User: The target is a MoaD/ThiS family protein from Actinomycetes.

Target sequence: MPAVTVLIPTLLRPYLDGRSEIGVDLPARGDLSSVLDTLCEGRPLLEQRIRAETGALRRYVNIFVDGEDVRRLGGLDTEVLPGATVMIIQSVAGG

Starting minibinder: DDDDEAAEEFQKRLEREFRPLYKGFRKEKKKLMKKAKGKSREERRALLQELKRKYTEKKFKKYDEMAQ

Predicted complex (target, then binder):
Amino acid sequence: MPAVTVLIPTLLRPYLDGRSEIGVDLPARGDLSSVLDTLCEGRPLLEQRIRAETGALRRYVNIFVDGEDVRRLGGLDTEVLPGATVMIIQSVAGG
Amino acid sequence: DDDDEAAEEFQKRLEREFRPLYKGFRKEKKKLMKKAKGKSREERRALLQELKRKYTEKKFKKYDEMAQ
Repeated sequence: MPAVTVLIPTLLRPYLDGRSEIGVDLPARGDLSSVLDTLCEGRPLLEQRIRAETGALRRYVNIFVDGEDVRRLGGLDTEVLPGATVMIIQSVAGG
Repeated sequence: DDDDEAAEEFQKRLEREFRPLYKGFRKEKKKLMKKAKGKSREERRALLQELKRKYTEKKFKKYDEMAQ
């Protein structure tokens, strides 16, 4: 099955063994929430950095699907097709 | 508070820095779709996907530079 490529910002790489990118396998019709569920499986500290307890993206996290900010699309319901590139970035450089 | 203001300012800077990349993508997409007339739907989608990946990587590189 074709993978989705997820680009990982520097501050999140420690939670993913230092990787700057990781492949996520999806069914042909996936959405962003499914990609994040797979990415964060077994990684609760990573999950906490990306989504709030409500399941919503944290305000200072931006996610782009094929170069478009999902806040301008369907948010977590944005369709992610096989072969897509998902970019996770953070708007705040930590404190 | 200060974190909210910093995040908002970073978002504005990000949008400003990404604007030329969005413009470049739209220009290349228009040219690509014009040249891809007569290709199958699958061929056009593959070409577009490759272009999207190229510009996503450009944005990621720009973000890394900004985050330094």

Reply: All structures and binding outcomes here are predictions from modeled complexes, not measurements.

User: Is the binder mutation T56->S an improvement or a regression?

Reply: A large predicted regression. In the binder's second helix, T56 hydrogen-bonds to the target's G67 backbone and rests against its T85. With serine, no reliable complex emerges. Serine keeps the hydroxyl but lacks the methyl, suggesting that this small piece of packing matters.

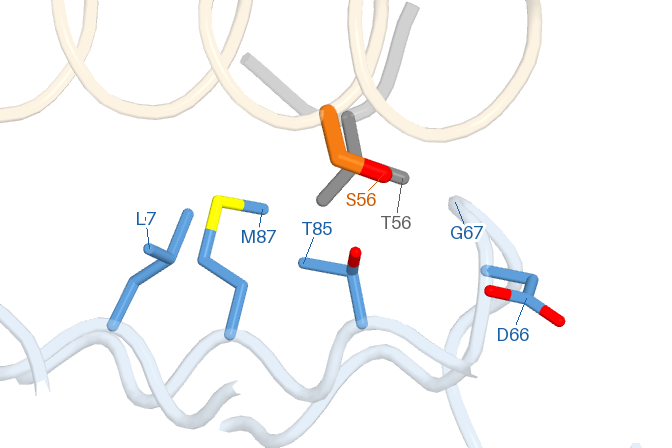
T56->S near target G67, T85 and M87, with the old side chain gray, the new one orange and target residues blue. Dashes in these pictures mark polar contacts in a single prediction; the text follows the consensus of the predictions, so the two can differ.

User: Suppose F10->E and K59->Y are introduced. What happens to binding?

Reply: It is predicted to weaken sharply. Binder F10 lies against target S91, while binder K59 touches target M87 and hydrogen-bonds to the G67 backbone. The mutant has no dependable placement, and either change could be responsible.

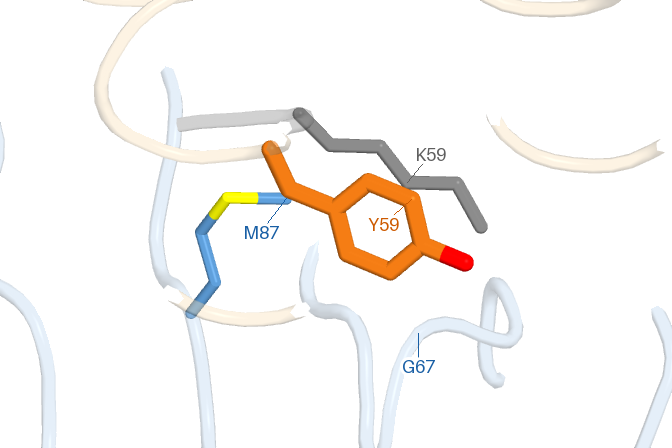
K59->Y, overlaid on the earlier pose, beside target G67 and M87.

User: Do E15->R and R53->D make a weaker or a stronger binder?

Reply: A weaker one, as modeled. Both reverse a charge: binder R15 sits near the target's positive R72, and binder D53 loses arginine's hydrogen bond to target T5. Some packing against target T85 and M87 also disappears.

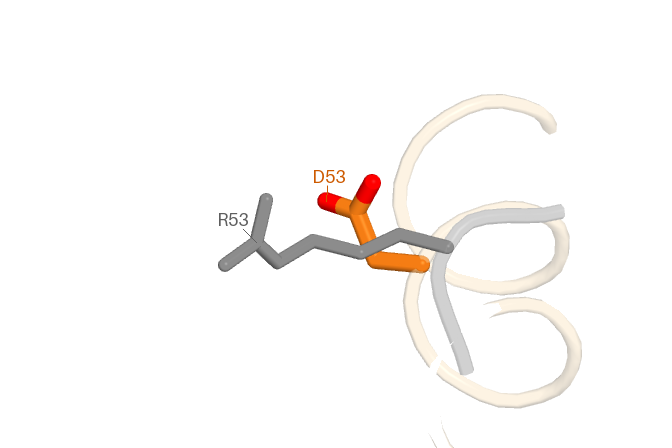
R53->D, with the old binder overlaid on the new pose and no target residue close enough to draw.

User: Should A7->R and F10->Y go into affinity maturation?

Reply: No; they severely undermine predicted binding. Binder A7 grazes target S91, which binder F10 also contacts. Two larger side chains might crowd that spot, but the complex is too uncertain to tell.

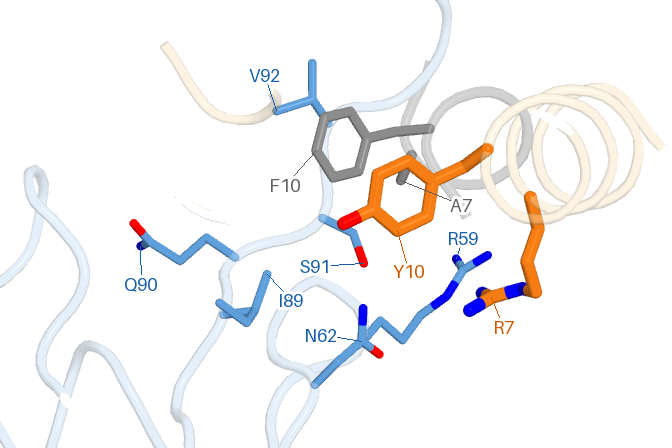
A7->R and F10->Y near target R59, N62 and S91.

User: What are Q11->M and R53->K likely to do?

Reply: They are predicted to enhance binding, and this design becomes the incumbent. Binder M11 trades glutamine's hydrogen bond to target N62 for packing across N62, I89 and S91, a patch that may suit a flexible, nonpolar chain. Binder K53 loses the bond to target T5 and only brushes T85. Elsewhere, binder D3 and D4 engage target Y60, while binder L14 eases off target I89. Neither mutation can be credited alone.

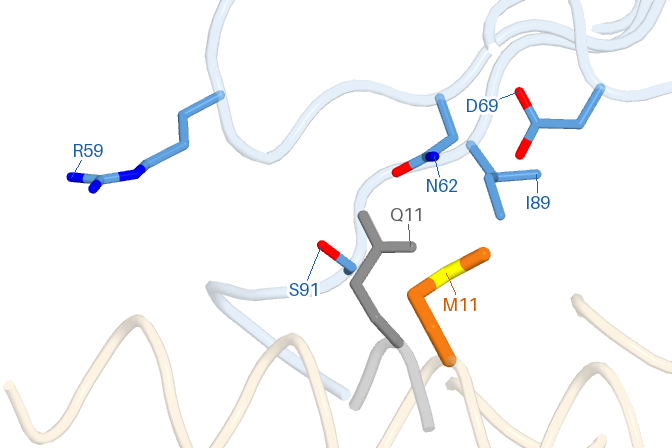
Q11->M among target N62, I89 and S91.

User: If D64->E is adopted, is it worth keeping?

Reply: Yes, predicted binding improves, making this the incumbent. Both acids form a salt bridge with target R13, but glutamate's extra methylene may let the second helix reach it more comfortably. Binder T56 also gains contact with target M87.

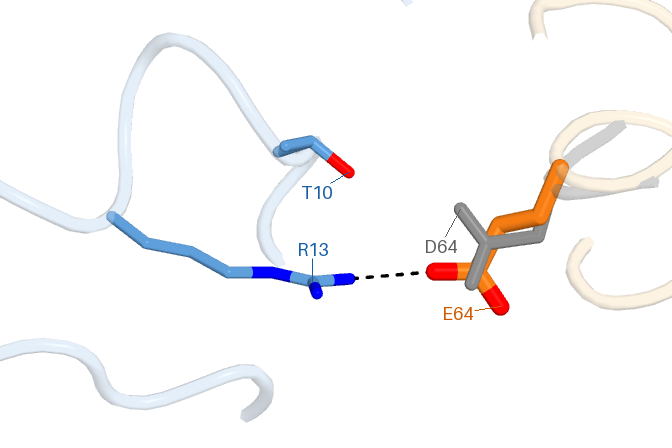
D64->E beside target T10 and R13.

User: Is K52->Y an improvement or a regression over the incumbent?

Reply: A predicted regression. Both side chains lean on target D66, so the contacts offer little explanation. Lysine's positive charge may suit that acidic neighbor better than a neutral ring does.

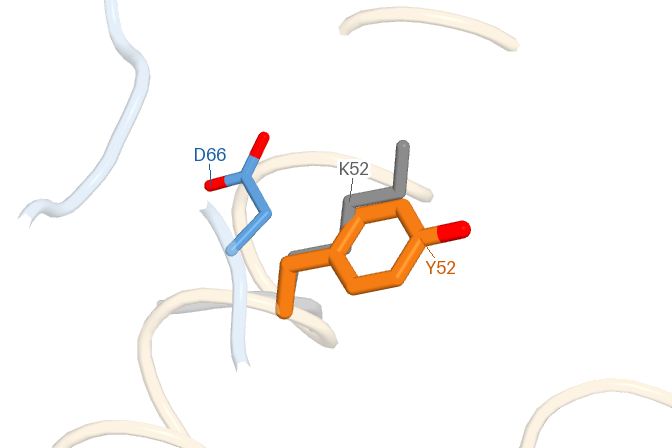
K52->Y beside target D66.

User: Suppose Y63->Q goes in. What happens?

Reply: Binding is expected to weaken greatly. Binder Y63 covers target P9 and I89 and hydrogen-bonds to the Q90 backbone. Glutamine retains only the I89 contact, apparently unable to replace a broad ring with a polar tip. The hydrogen bonds from binder D4 to target Y60 vanish too.

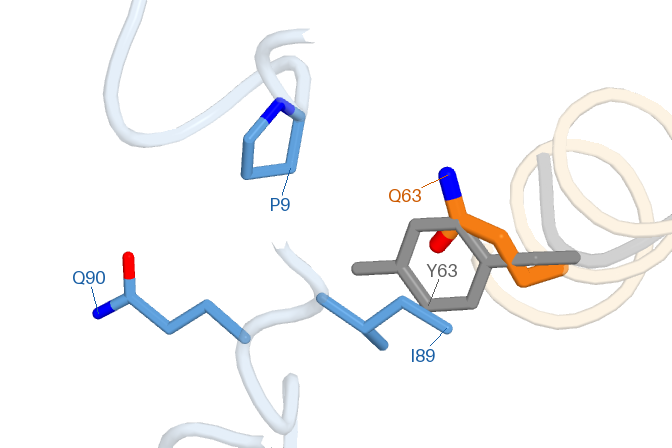
Y63->Q near target P9, I89 and Q90.

User: Is the binder weaker or stronger with D1->Y and Q49->F?

Reply: Much weaker, by prediction. Binder position 1 makes no lasting contact either way. Binder F49 lies against target P82 and G83 but cannot make glutamine's hydrogen bond to the P82 backbone, a plausible cost.

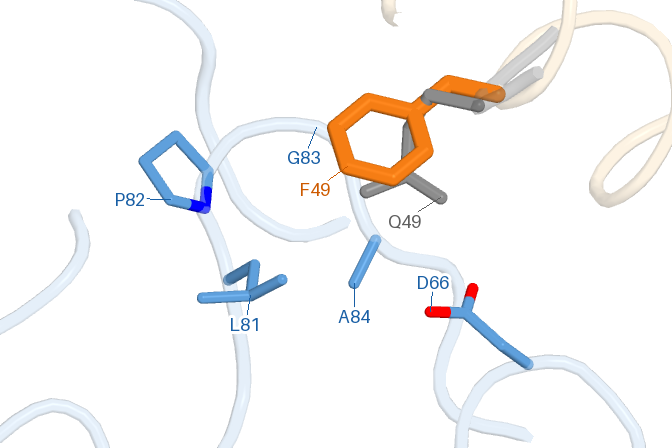
Q49->F beside target P82 and G83.

User: Do A7->Y and F18->V belong in affinity maturation?

Reply: No; computed binding falls steeply, with no convincing bound arrangement. In the incumbent, binder A7 nestles against target Y60 and S91, and binder F18 against target F64 and M87. Tyrosine may crowd the first site, while valine may underfill the second.

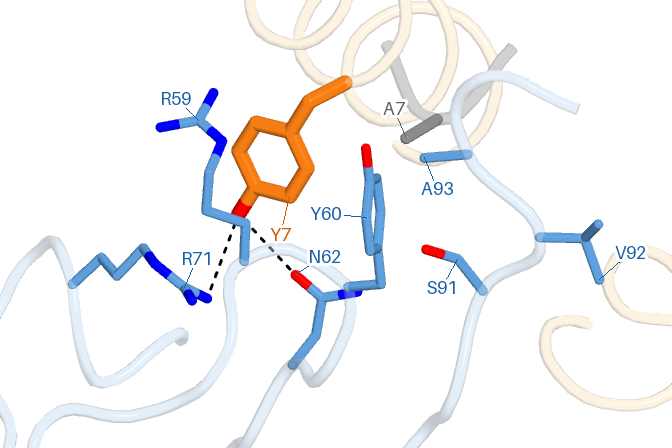
A7->Y near target Y60, N62 and S91.

User: What are D1->L and D3->F likely to do?

Reply: Little to predicted binding, so the incumbent stays. Binder position 1 still has no steady partner, and binder F3 meets target Y60 as aspartate does. Extra hydrophobic surface at this tip seems to add nothing.

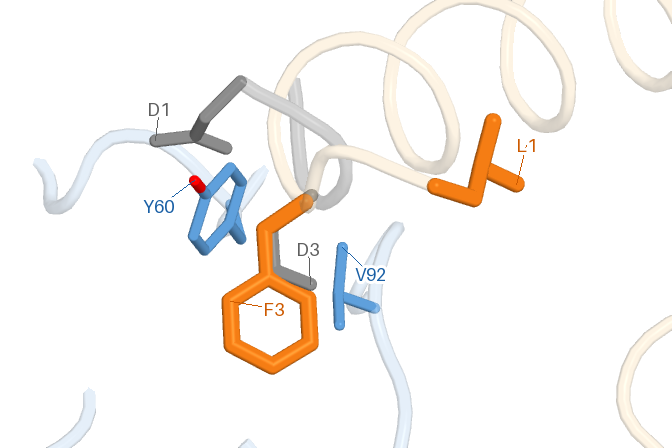
D1->L and D3->F with target Y60 and V92.

User: If A7->Y and F60->Y are adopted, are they worth keeping?

Reply: No, predicted binding declines sharply. Binder Y7 gains a hydrogen bond to target N62, but it and binder M11 lose target S91. Binder F60 sits against target L7, I8, P9 and M87; its replacement keeps L7 and M87 and hydrogen-bonds to target R13 and the I8 backbone. The new bonds may not repay the lost packing and the cost of stripping water from hydroxyls.

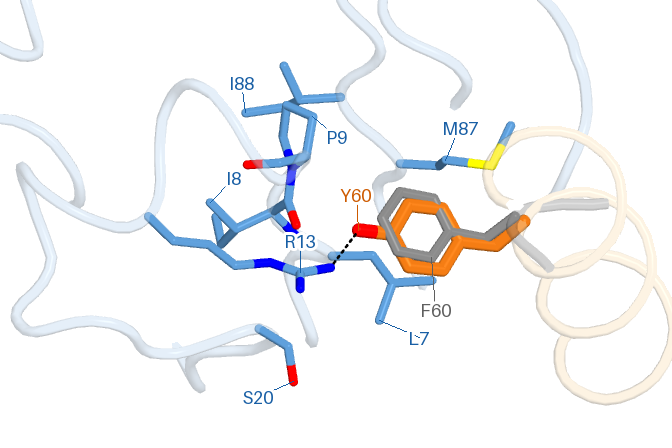
F60->Y among target L7, I8, P9, R13 and M87.

User: Are E15->Q and Q49->Y an improvement or a regression?

Reply: A large regression in predicted binding. Neutral binder Q15 gives up the salt bridge to target R72. Binder Y49 loses the bond to the target's P82 backbone and merely skims that loop. Either polar loss could contribute.

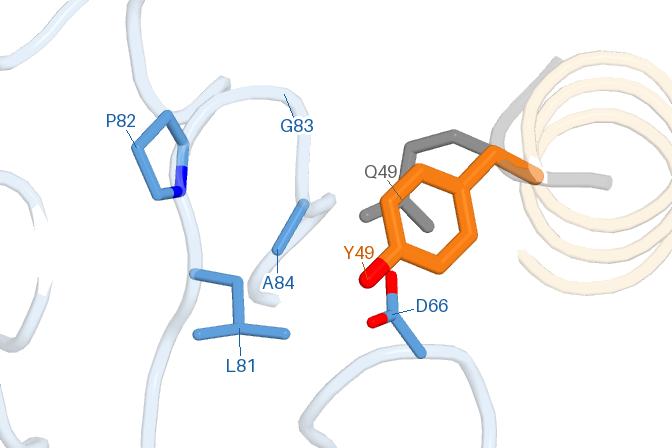
Q49->Y near target L81, P82 and G83.

User: Suppose D4->S and F60->L are introduced. What follows?

Reply: Binding is predicted to weaken. Binder S4 loses aspartate's salt bridge to target R59 and its hydrogen bonds to target Y60. The smaller binder L60 holds target P9 and M87 but no longer reaches L7 or I8. Binder T56 and E64 also lose their polar links to the target.

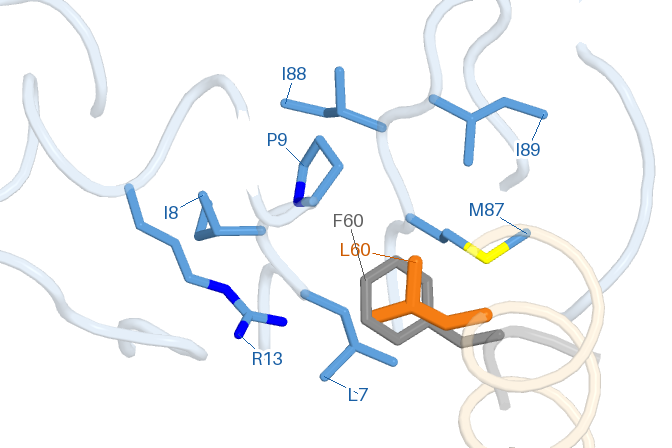
F60->L among target L7, I8, P9 and M87.

User: Do A6->S and K53->I leave the binder weaker or stronger?

Reply: Far weaker in the predictions, with no trustworthy pose. Binder A6 only grazes target S91, as binder K53 does target T5 and T85, so these contacts don't explain the drop. Both replacements generally favor helices less, which might contribute.

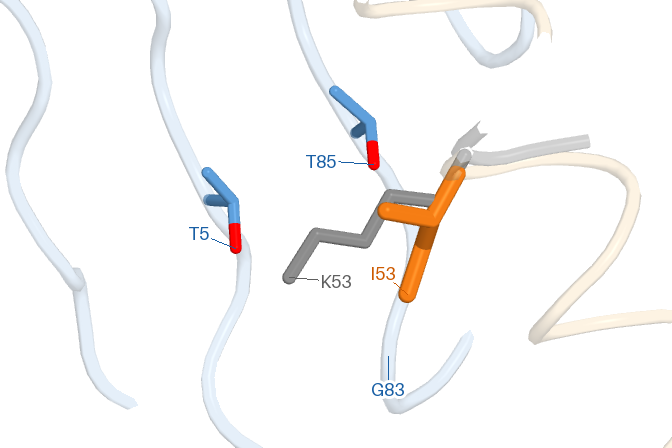
K53->I, overlaid on the earlier pose, near target T5, G83 and T85.

User: Should L14->F and E64->Q enter affinity maturation?

Reply: No; predicted binding suffers badly, and the binder's placement becomes uncertain. Binder L14 lightly touches target I89, where a ring may not fit, and binder Q64 lacks the charge for a salt bridge with target R13.

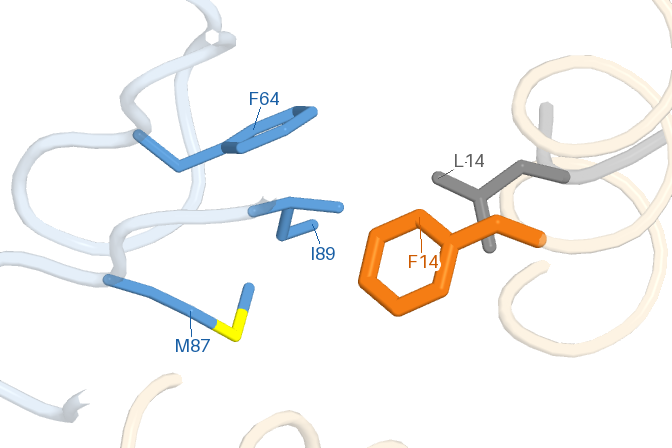
L14->F near target F64, M87 and I89.

User: What's T56->R likely to do?

Reply: Greatly diminish predicted binding. Binder T56 fits against target T85 and M87 while bonding to the G67 backbone, and arginine yields no credible complex. Since serine also fares poorly, the site seems to need threonine's particular size and shape.

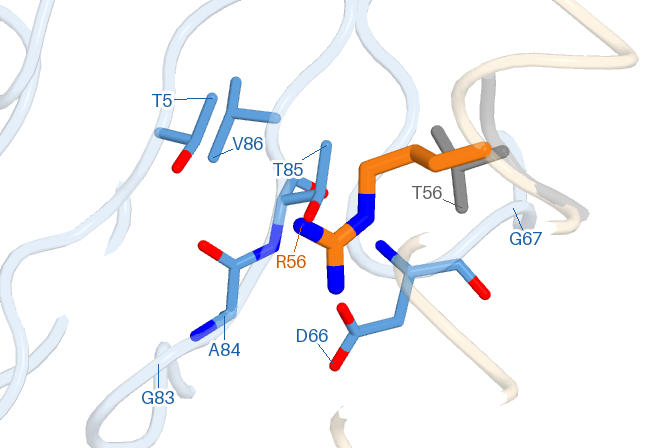
T56->R, overlaid on the earlier pose, near target D66, G67 and T85.

User: If D3->R and E57->K are adopted, are they worth keeping?

Reply: Yes, modeled binding improves, and this design becomes the incumbent. Binder R3 keeps the contact with target Y60. Binder E57 sits near the likewise negative target E21; lysine forms a salt bridge there and also lies against target L7. Turning repulsion into attraction is a plausible explanation, though neither mutation is tested alone.

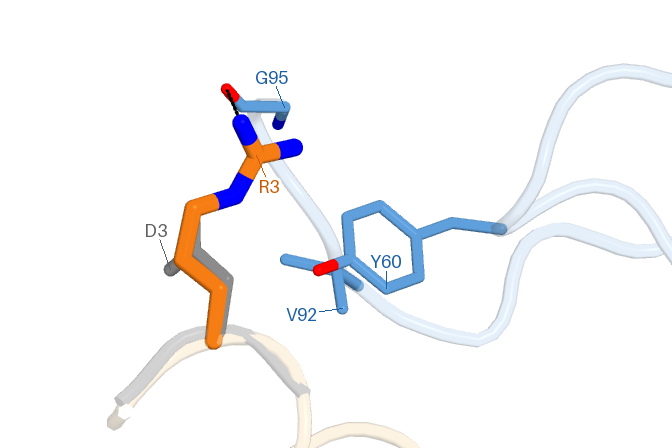
D3->R near target Y60 and V92.

User: Are R3->P and F60->L an improvement or a regression?

Reply: A large predicted regression. Binder P3 scarcely reaches target Y60, and binder D4 loses its backbone hydrogen bond there, perhaps because proline reshapes the helix's start. Binder L60 again keeps only target P9 and M87, surrendering L7, I8 and I89.

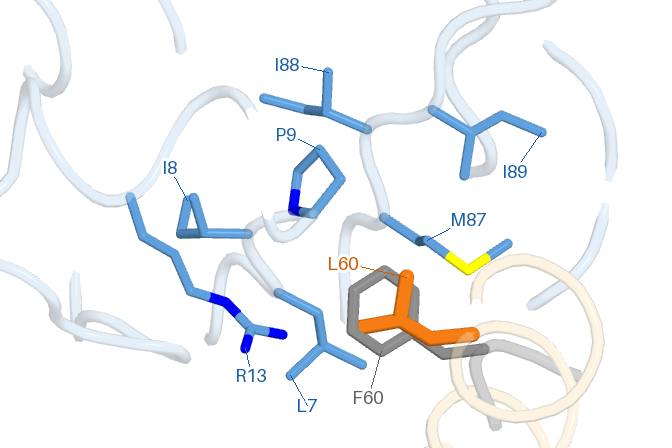
F60->L beside target L7, I8, P9, M87 and I89.

User: Which design is best overall?

Reply: The one carrying D3->R, Q11->M, R53->K, E57->K and D64->E. It has a confidently modeled interface and is predicted to bind far better than the start.

Its sequence: DDRDEAAEEFMKRLEREFRPLYKGFRKEKKKLMKKAKGKSREERRALLQELKKKYTKKKFKKYEEMAQ

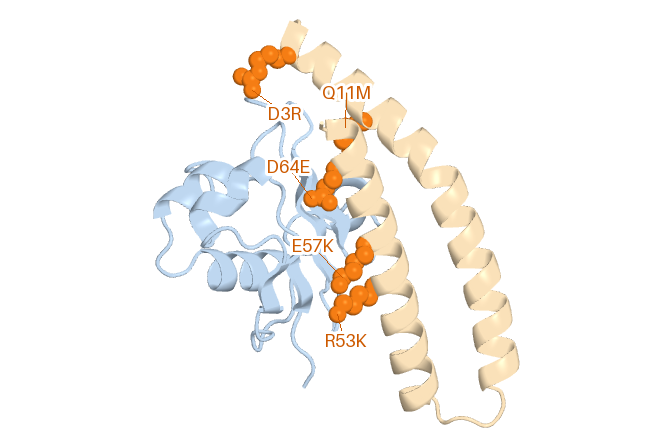
The final complex, with the target pale blue, the binder pale orange and side chains that differ from the start as orange spheres.

User: What does this target want from a binder?

Reply: The predictions favor close nonpolar packing over the target's L7, P9, F64, M87 and I89, supplied by the binder's flexible M11 and aromatic F18, F60 and Y63. They also favor hydrogen bonds to the target's backbone from binder Q49, T56, K59 and Y63. Around that core, charges should complement: binder D4, E15 and E64 face target R59, R72 and R13, while binder K52 and K57 face target D66 and E21.

Single mutations give the clearest support for binder K52, T56, Y63 and E64. Paired mutations suggest, less certainly, keeping binder position 7 small and avoiding rings at 49, smaller side chains at 18 or 60, and an added hydroxyl at 60.